The target is a YbjN domain-containing protein from a Thermoproteota archaeon. Its site is a set of strands bearing hydrophobic and charged side chains, bordered by loops with several acidic residues.

Target sequence: MERRLGELIDKVKQALEEAGIRYAMLGEQPVILTRWKTQEFDPLDIFLLISEDRGVVSLTASLGEGFGDMEKWMLSHNHNFAFAFYSLDEEGAPYINSQLDAGWITSEAVVIALQAMIIAADHFASKRNKGASEEITEEGSD

The binder is a 114-residue nanobody, numbered sequentially rather than by an antibody scheme.

Starting sequence: QVQLVESGGGLVQAGGSLRLSCAASGSISNNYVMGWYRQAPGKQRELVAAIDSNGGKIYADSVKGRFTLSRDNAKNTVYLQMNSLKPEDTAVYYCNVYDGEDYWGQGTQVTVSS

Co-folded model of the target and the binder:
Amino acid sequence: MERRLGELIDKVKQALEEAGIRYAMLGEQPVILTRWKTQEFDPLDIFLLISEDRGVVSLTASLGEGFGDMEKWMLSHNHNFAFAFYSLDEEGAPYINSQLDAGWITSEAVVIALQAMIIAADHFASKRNKGASEEITEEGSD
Amino acid sequence: QVQLVESGGGLVQAGGSLRLSCAASGSISNNYVMGWYRQAPGKQRELVAAIDSNGGKIYADSVKGRFTLSRDNAKNTVYLQMNSLKPEDTAVYYCNVYDGEDYWGQGTQVTVSS
């Protein structure tokens, strides 16, 4: 059990290293942090959470502030991403996620998941920024 | 050059609640991750909850739905509201700030009696 977790952690680290992706280990039972400058985020922090019990590596990133009617928008757009999906936490805050099977960790799989998450994150933020610009315009008419 | 002061630990019965606080002082970058880790005797220090510079929160699976992390940006302070506490939550809880380097608090003991 614990030896398999250590091997999975090493496999994820190796996949990131082979892909040339810089990362930080957070804690001794680590959460892995990757940090990205994207079109809409500086930074986008993507966390990799390793769950041996569930046999997955979960990738997750906060999208920051939400926007009006984002729930319907997120649901109607989730099918557009092959390897990423939007979610909300219990407080209604938006996230972008991916999951990888623990037995199939490769640099290619990690890169595909990260790329999908970055694209979806920027798509969400772009939609939010259009809405924010429109709200500012309406507020500014005060 | 970053100092972290933790408070709020103690002894509580199972099913009870505690609120931990951690105040950061000194110079930290705007792009930081701040949160709570815990270490039980004989175990490695594990993430409990963290908040990033975008306000995003991550939680360990074992605490989701029971613990809530919040932040007061004006005071550079994070709070961990721990509800429905279980004996397995017993540990020393450490505050951490990561901004390219790790800064750790002294730790606060949380003990949950059955």

Every structure and binding outcome here is computed, and none has been measured.

At the start, the binder's framework residues Tyr37 and Leu47 rest on target Leu26 and Val31, respectively, while its Val33, Asp52 and Ile58 gather around target Phe47. Each step modifies the parent, the best design so far.

The binder with Gly56 to Ile, in CDR2, is predicted to be a far weaker hit than the parent. The glycine only grazes target Ser62 and Tyr95, and with isoleucine the binder cannot be placed reliably. There may be no room for a branched side chain, or the loop may need glycine's flexibility.

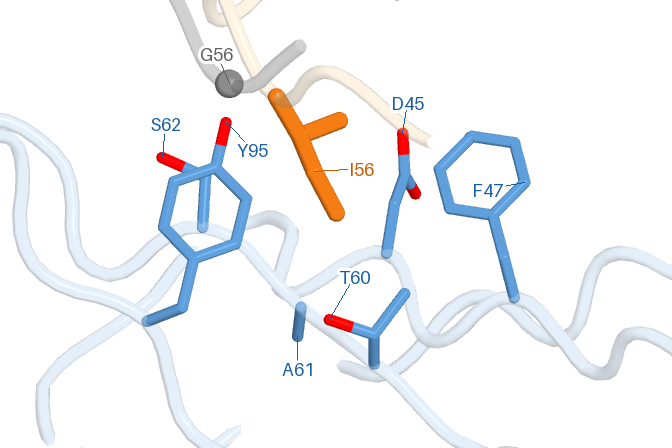
Gly56 to Ile near target Ser62 and Tyr95, with the old residue gray, the new orange and the target's residues blue. In every panel, a dashed line is a polar contact in that particular model; the discussion ignores those that don't recur across predictions.

Predicted binding after Asn54 to Leu, also in CDR2, is stronger. Asparagine hydrogen-bonds to the backbone of target Pro43, whereas leucine lies against target Phe41, Ser62 and Gly64. Covering nonpolar surface probably repays the lost bond. Leu54 is carried forward.

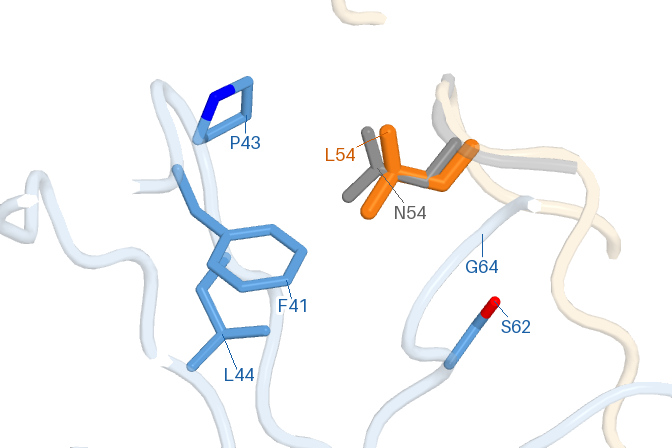
Asn54 to Leu beside target Phe41, Pro43, Ser62 and Gly64.

Were the binder to take on Tyr98 to Trp, in CDR3, the expected result would be essentially unchanged binding. Both rings cover target Ala24, Leu26 and Leu33, and tryptophan also reaches Arg35, apparently to little benefit. Binder Glu46 replaces Gln44 against target Gln29. The parent keeps Tyr98.

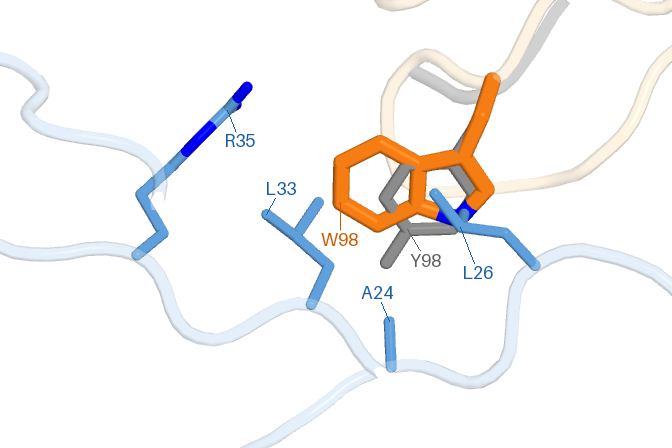
Tyr98 to Trp among target Ala24, Leu26, Leu33 and Arg35.

Computationally, the binder carrying Asn31 to Arg in CDR1 and Gly100 to Asp in CDR3 binds better than the parent. Arg31 preserves a backbone hydrogen bond to target Arg35 and contact with Pro43. It adds a salt bridge to target Asp42, although it lies against the like-charged Arg35. Asp100 pairs with that same arginine, where glycine had no lasting partner. Either bridge could explain the gain, and both substitutions are kept.

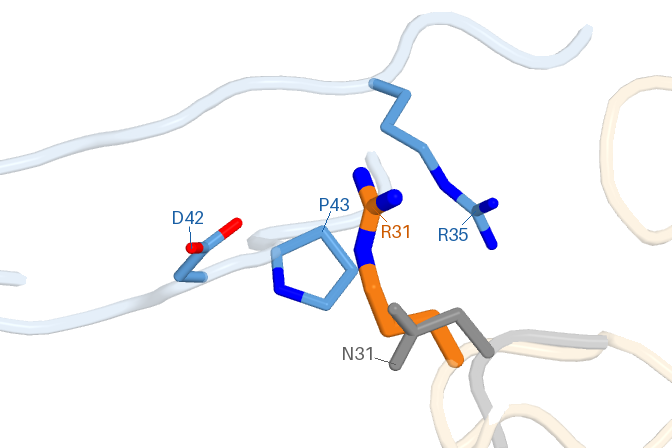
Asn31 to Arg beside target Arg35, Asp42 and Pro43.

Following Arg31 to Trp, Gly56 to Lys and Tyr98 to Pro, the binder is predicted to bind far more weakly. No trustworthy bound arrangement emerges. Tryptophan cannot form the bridge to target Asp42, proline lacks the aromatic ring that covered target Leu26 and Leu33, and Gly56 again gives way to something bulky. Any of these could be responsible, and none is kept.

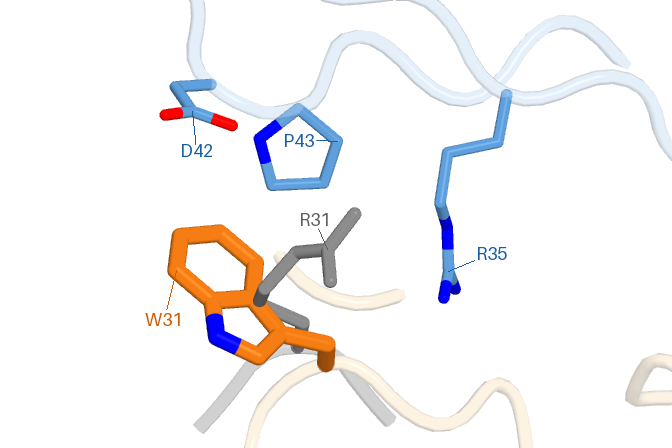
Arg31 to Trp near target Arg35, Asp42 and Pro43.

The binder with Asn30 to Asp, in CDR1, is modelled as a comparable hit to the parent. Neither residue consistently touches the target, so the added charge presumably has little to act on. Asn30 stays.

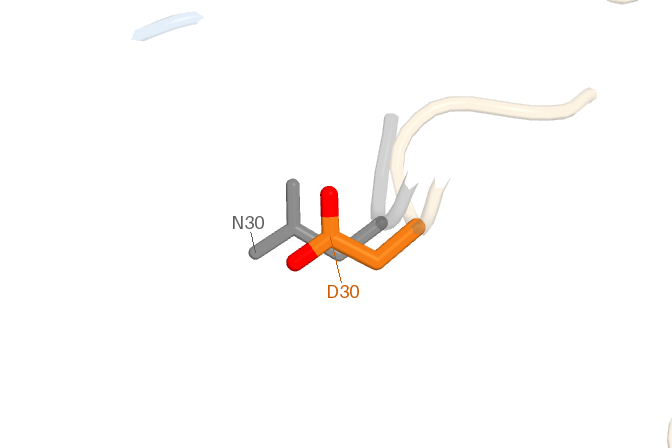
Asn30 to Asp, with no target residue near enough to draw.

Predicted binding after Leu54 to Thr is weaker. Threonine hydrogen-bonds to target Ser62 but gives up leucine's packing against that residue and Phe41. As with asparagine, a polar bond seems a poor exchange for hydrophobic contact here. Leucine is retained.

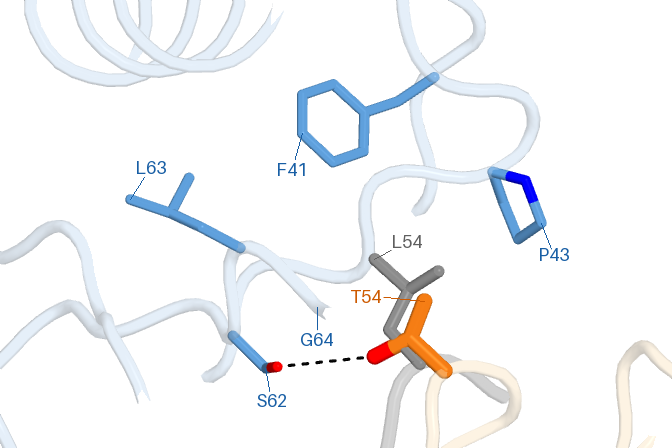
Leu54 to Thr beside target Phe41 and Ser62.

Were the binder to take on Val33 to Met in CDR1 and Asp102 to Val in CDR3, weaker binding would be expected. Methionine keeps valine's contact with target Phe47 and reaches Leu33 and Asp45, while position 102 loses a glancing contact with target Met25. Among other shifts, binder Leu54 leaves target Ser62 and binder Tyr98 leaves target Leu26. The longer methionine may unsettle its neighbors, but its effect is not isolated. Both substitutions are dropped.

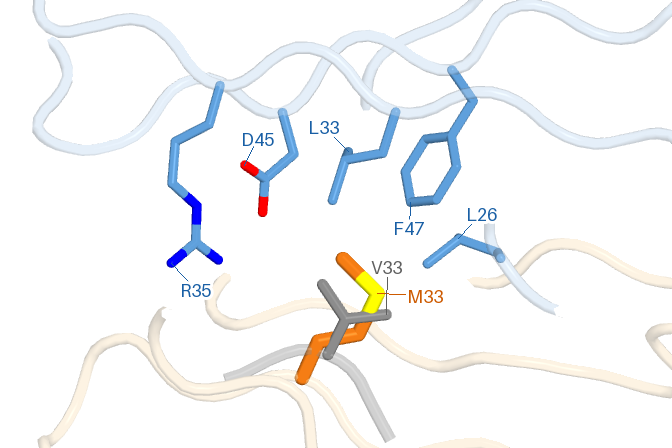
Val33 to Met among target Leu33, Asp45 and Phe47.

Computationally, the binder carrying Asp52 to Lys and Leu54 to His, both in CDR2, binds far worse than the parent. Asp52 sits near the like-charged target Asp45. Lysine turns this into a salt bridge and also bonds to the backbone of target Pro43. However, it loses contact with target Phe47, and histidine holds neither Phe41 nor Ser62. Better charge pairing apparently cannot offset the lost packing, so the parent stands.

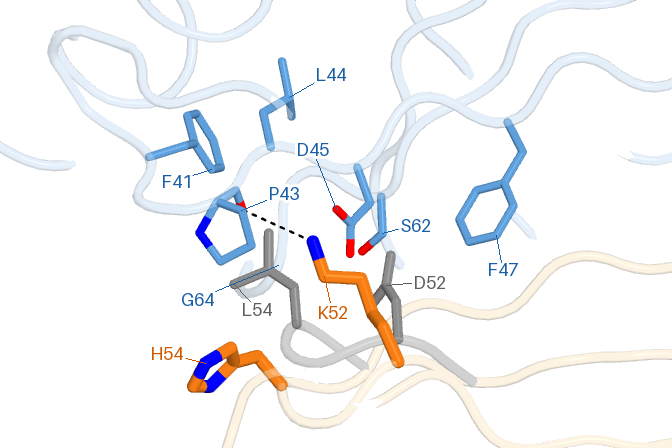
Asp52 to Lys and Leu54 to His near target Phe41, Asp45 and Phe47.

Following Arg31 to Asn and Leu54 to Asn, the binder is predicted to bind more weakly. These reversions restore the starting contacts with target Arg35 and Pro43, sacrificing the bridge to Asp42 and the contact with Phe41. Both losses plausibly contribute, and neither reversion is kept.

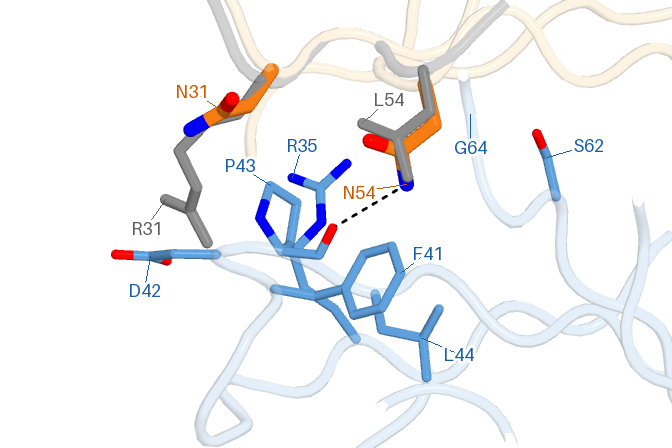
Arg31 to Asn and Leu54 to Asn beside target Phe41, Asp42 and Pro43.

The binder with Lys57 to Tyr, in CDR2, is modelled as a weaker hit than the parent. The backbone hydrogen bond to target Tyr95 survives, but the salt bridge to target Glu91 disappears, which is the likely cost. Elsewhere, binder Tyr98 leaves target Leu26, and a new bridge from binder Asp99 to target Arg35 does not rescue the design. Lys57 stays.

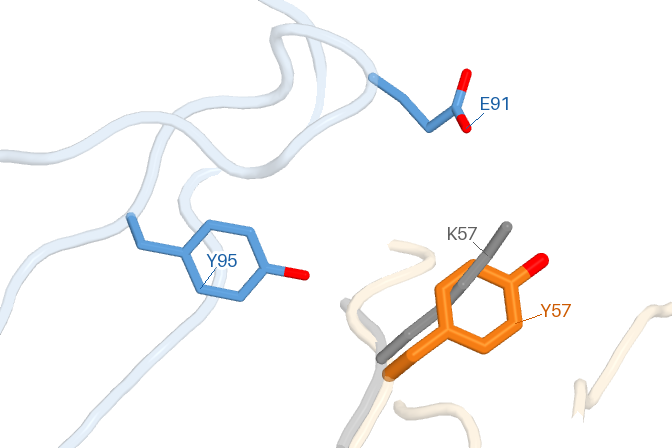
Lys57 to Tyr beside target Glu91 and Tyr95.

Predicted binding after Lys57 to Arg is about the same. Arginine reproduces lysine's links to target Glu91 and Tyr95, suggesting that positive charge matters more here than exact shape. The parent is unchanged.

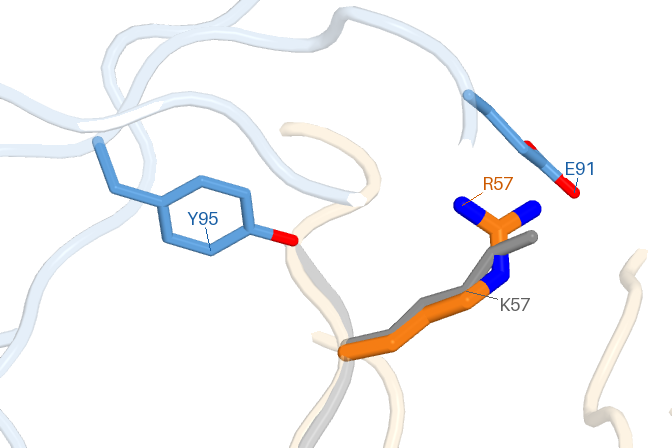
Lys57 to Arg beside target Glu91 and Tyr95.

Were the binder to take on Arg31 to Thr and Leu54 to Asn, the expected result would be reduced binding. Threonine keeps the backbone bond to target Arg35 and still touches Pro43, but has no charge to offer Asp42. Asn54 again trades packing for a bond to Pro43. The two effects cannot be separated, and the pair is discarded.

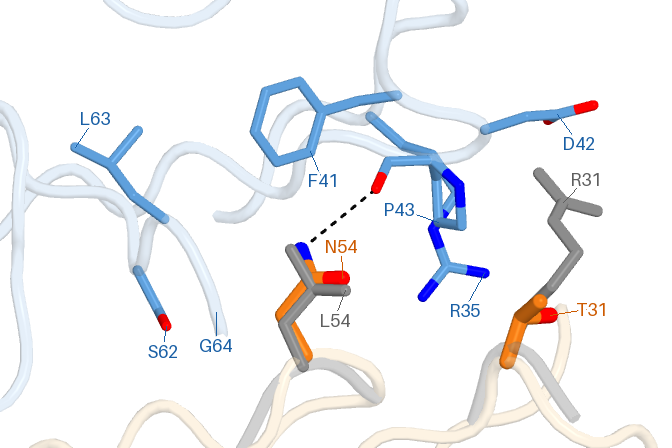
Arg31 to Thr and Leu54 to Asn near target Arg35, Phe41, Asp42 and Pro43.

Computationally, the binder carrying Val33 to Asn binds comparably to the parent. Contact with target Phe47 gives way to a hydrogen bond with Asp45. Binder Asp52 no longer sits close to that acid, and binder Asp99 pairs with target Arg35. Gains and losses seem to balance, and Val33 remains.

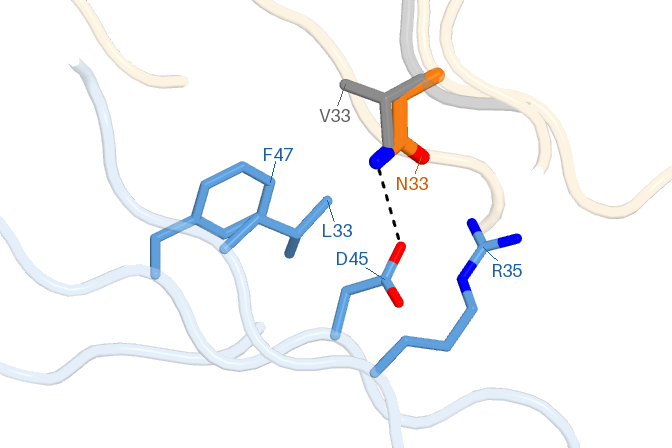
Val33 to Asn near target Arg35, Asp45 and Phe47.

Following Tyr32 to Gln and Met34 to Arg in CDR1, together with Tyr98 to Arg, the binder is predicted to bind more strongly. Tyr32 only brushed target Arg35, and neither Gln32 nor either residue at 34 steadily meets the target. Arg98 keeps target Leu26 but releases Ala24 and Leu33. Elsewhere, binder Arg31 gains a hydrogen bond to the backbone of target Asp42 and binder Leu47 reaches Leu26, while binder Val33 leaves Phe47 and binder Arg45 loses a bond to target Glu28. These mixed changes do not clearly explain the gain. All three substitutions are kept.

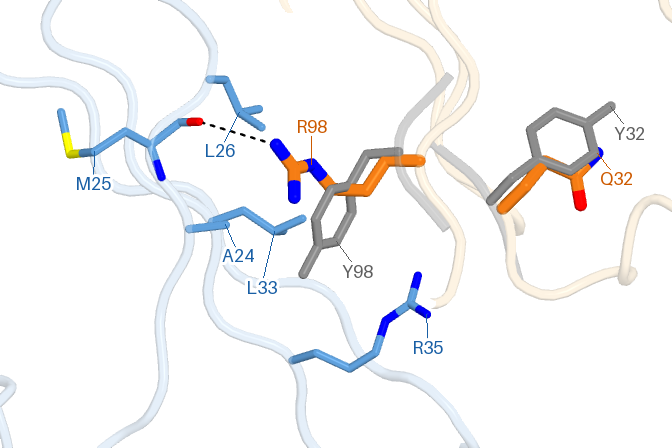
Tyr98 to Arg and Tyr32 to Gln near target Leu26, Leu33 and Arg35.

This design is the best overall and is predicted to bind far better than the start. It carries Arg31, Gln32, Arg34, Leu54, Arg98 and Asp100.

Final sequence: QVQLVESGGGLVQAGGSLRLSCAASGSISNRQVRGWYRQAPGKQRELVAAIDSLGGKIYADSVKGRFTLSRDNAKNTVYLQMNSLKPEDTAVYYCNVRDDEDYWGQGTQVTVSS

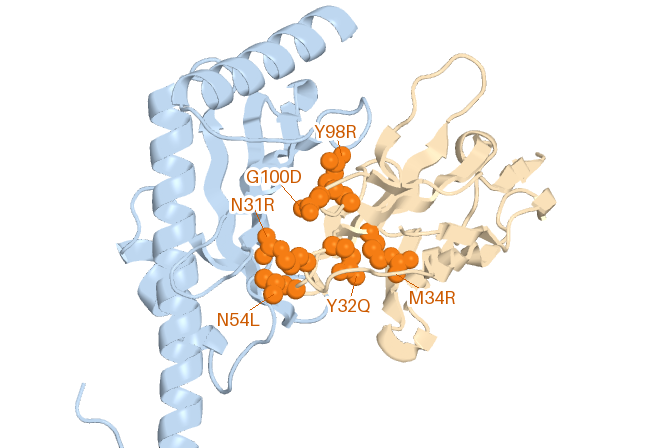
The final complex, target pale blue and binder pale orange, with side chains that differ from the start as orange spheres.

For this target, the predictions favor a hydrophobic side chain such as leucine at binder position 54, against target Phe41, and a positive charge at 57, facing target Glu91. They also favor Arg31 beside target Asp42, though it was never tested alone, and Gln32, Arg34 and Arg98 as a group. The binder's unvaried Tyr37, Leu47 and Ile58 supply nonpolar cover for target Leu26, Val31, Phe47 and Leu49, while binder residues 44 to 46 hold the target loop at Glu28 and Gln29. Position 98 need not be aromatic.

The predictions argue against bulk at 56, small polar residues at 54, removing the charge at 57, and gaining a salt bridge at the expense of packing on target Phe41 and Phe47.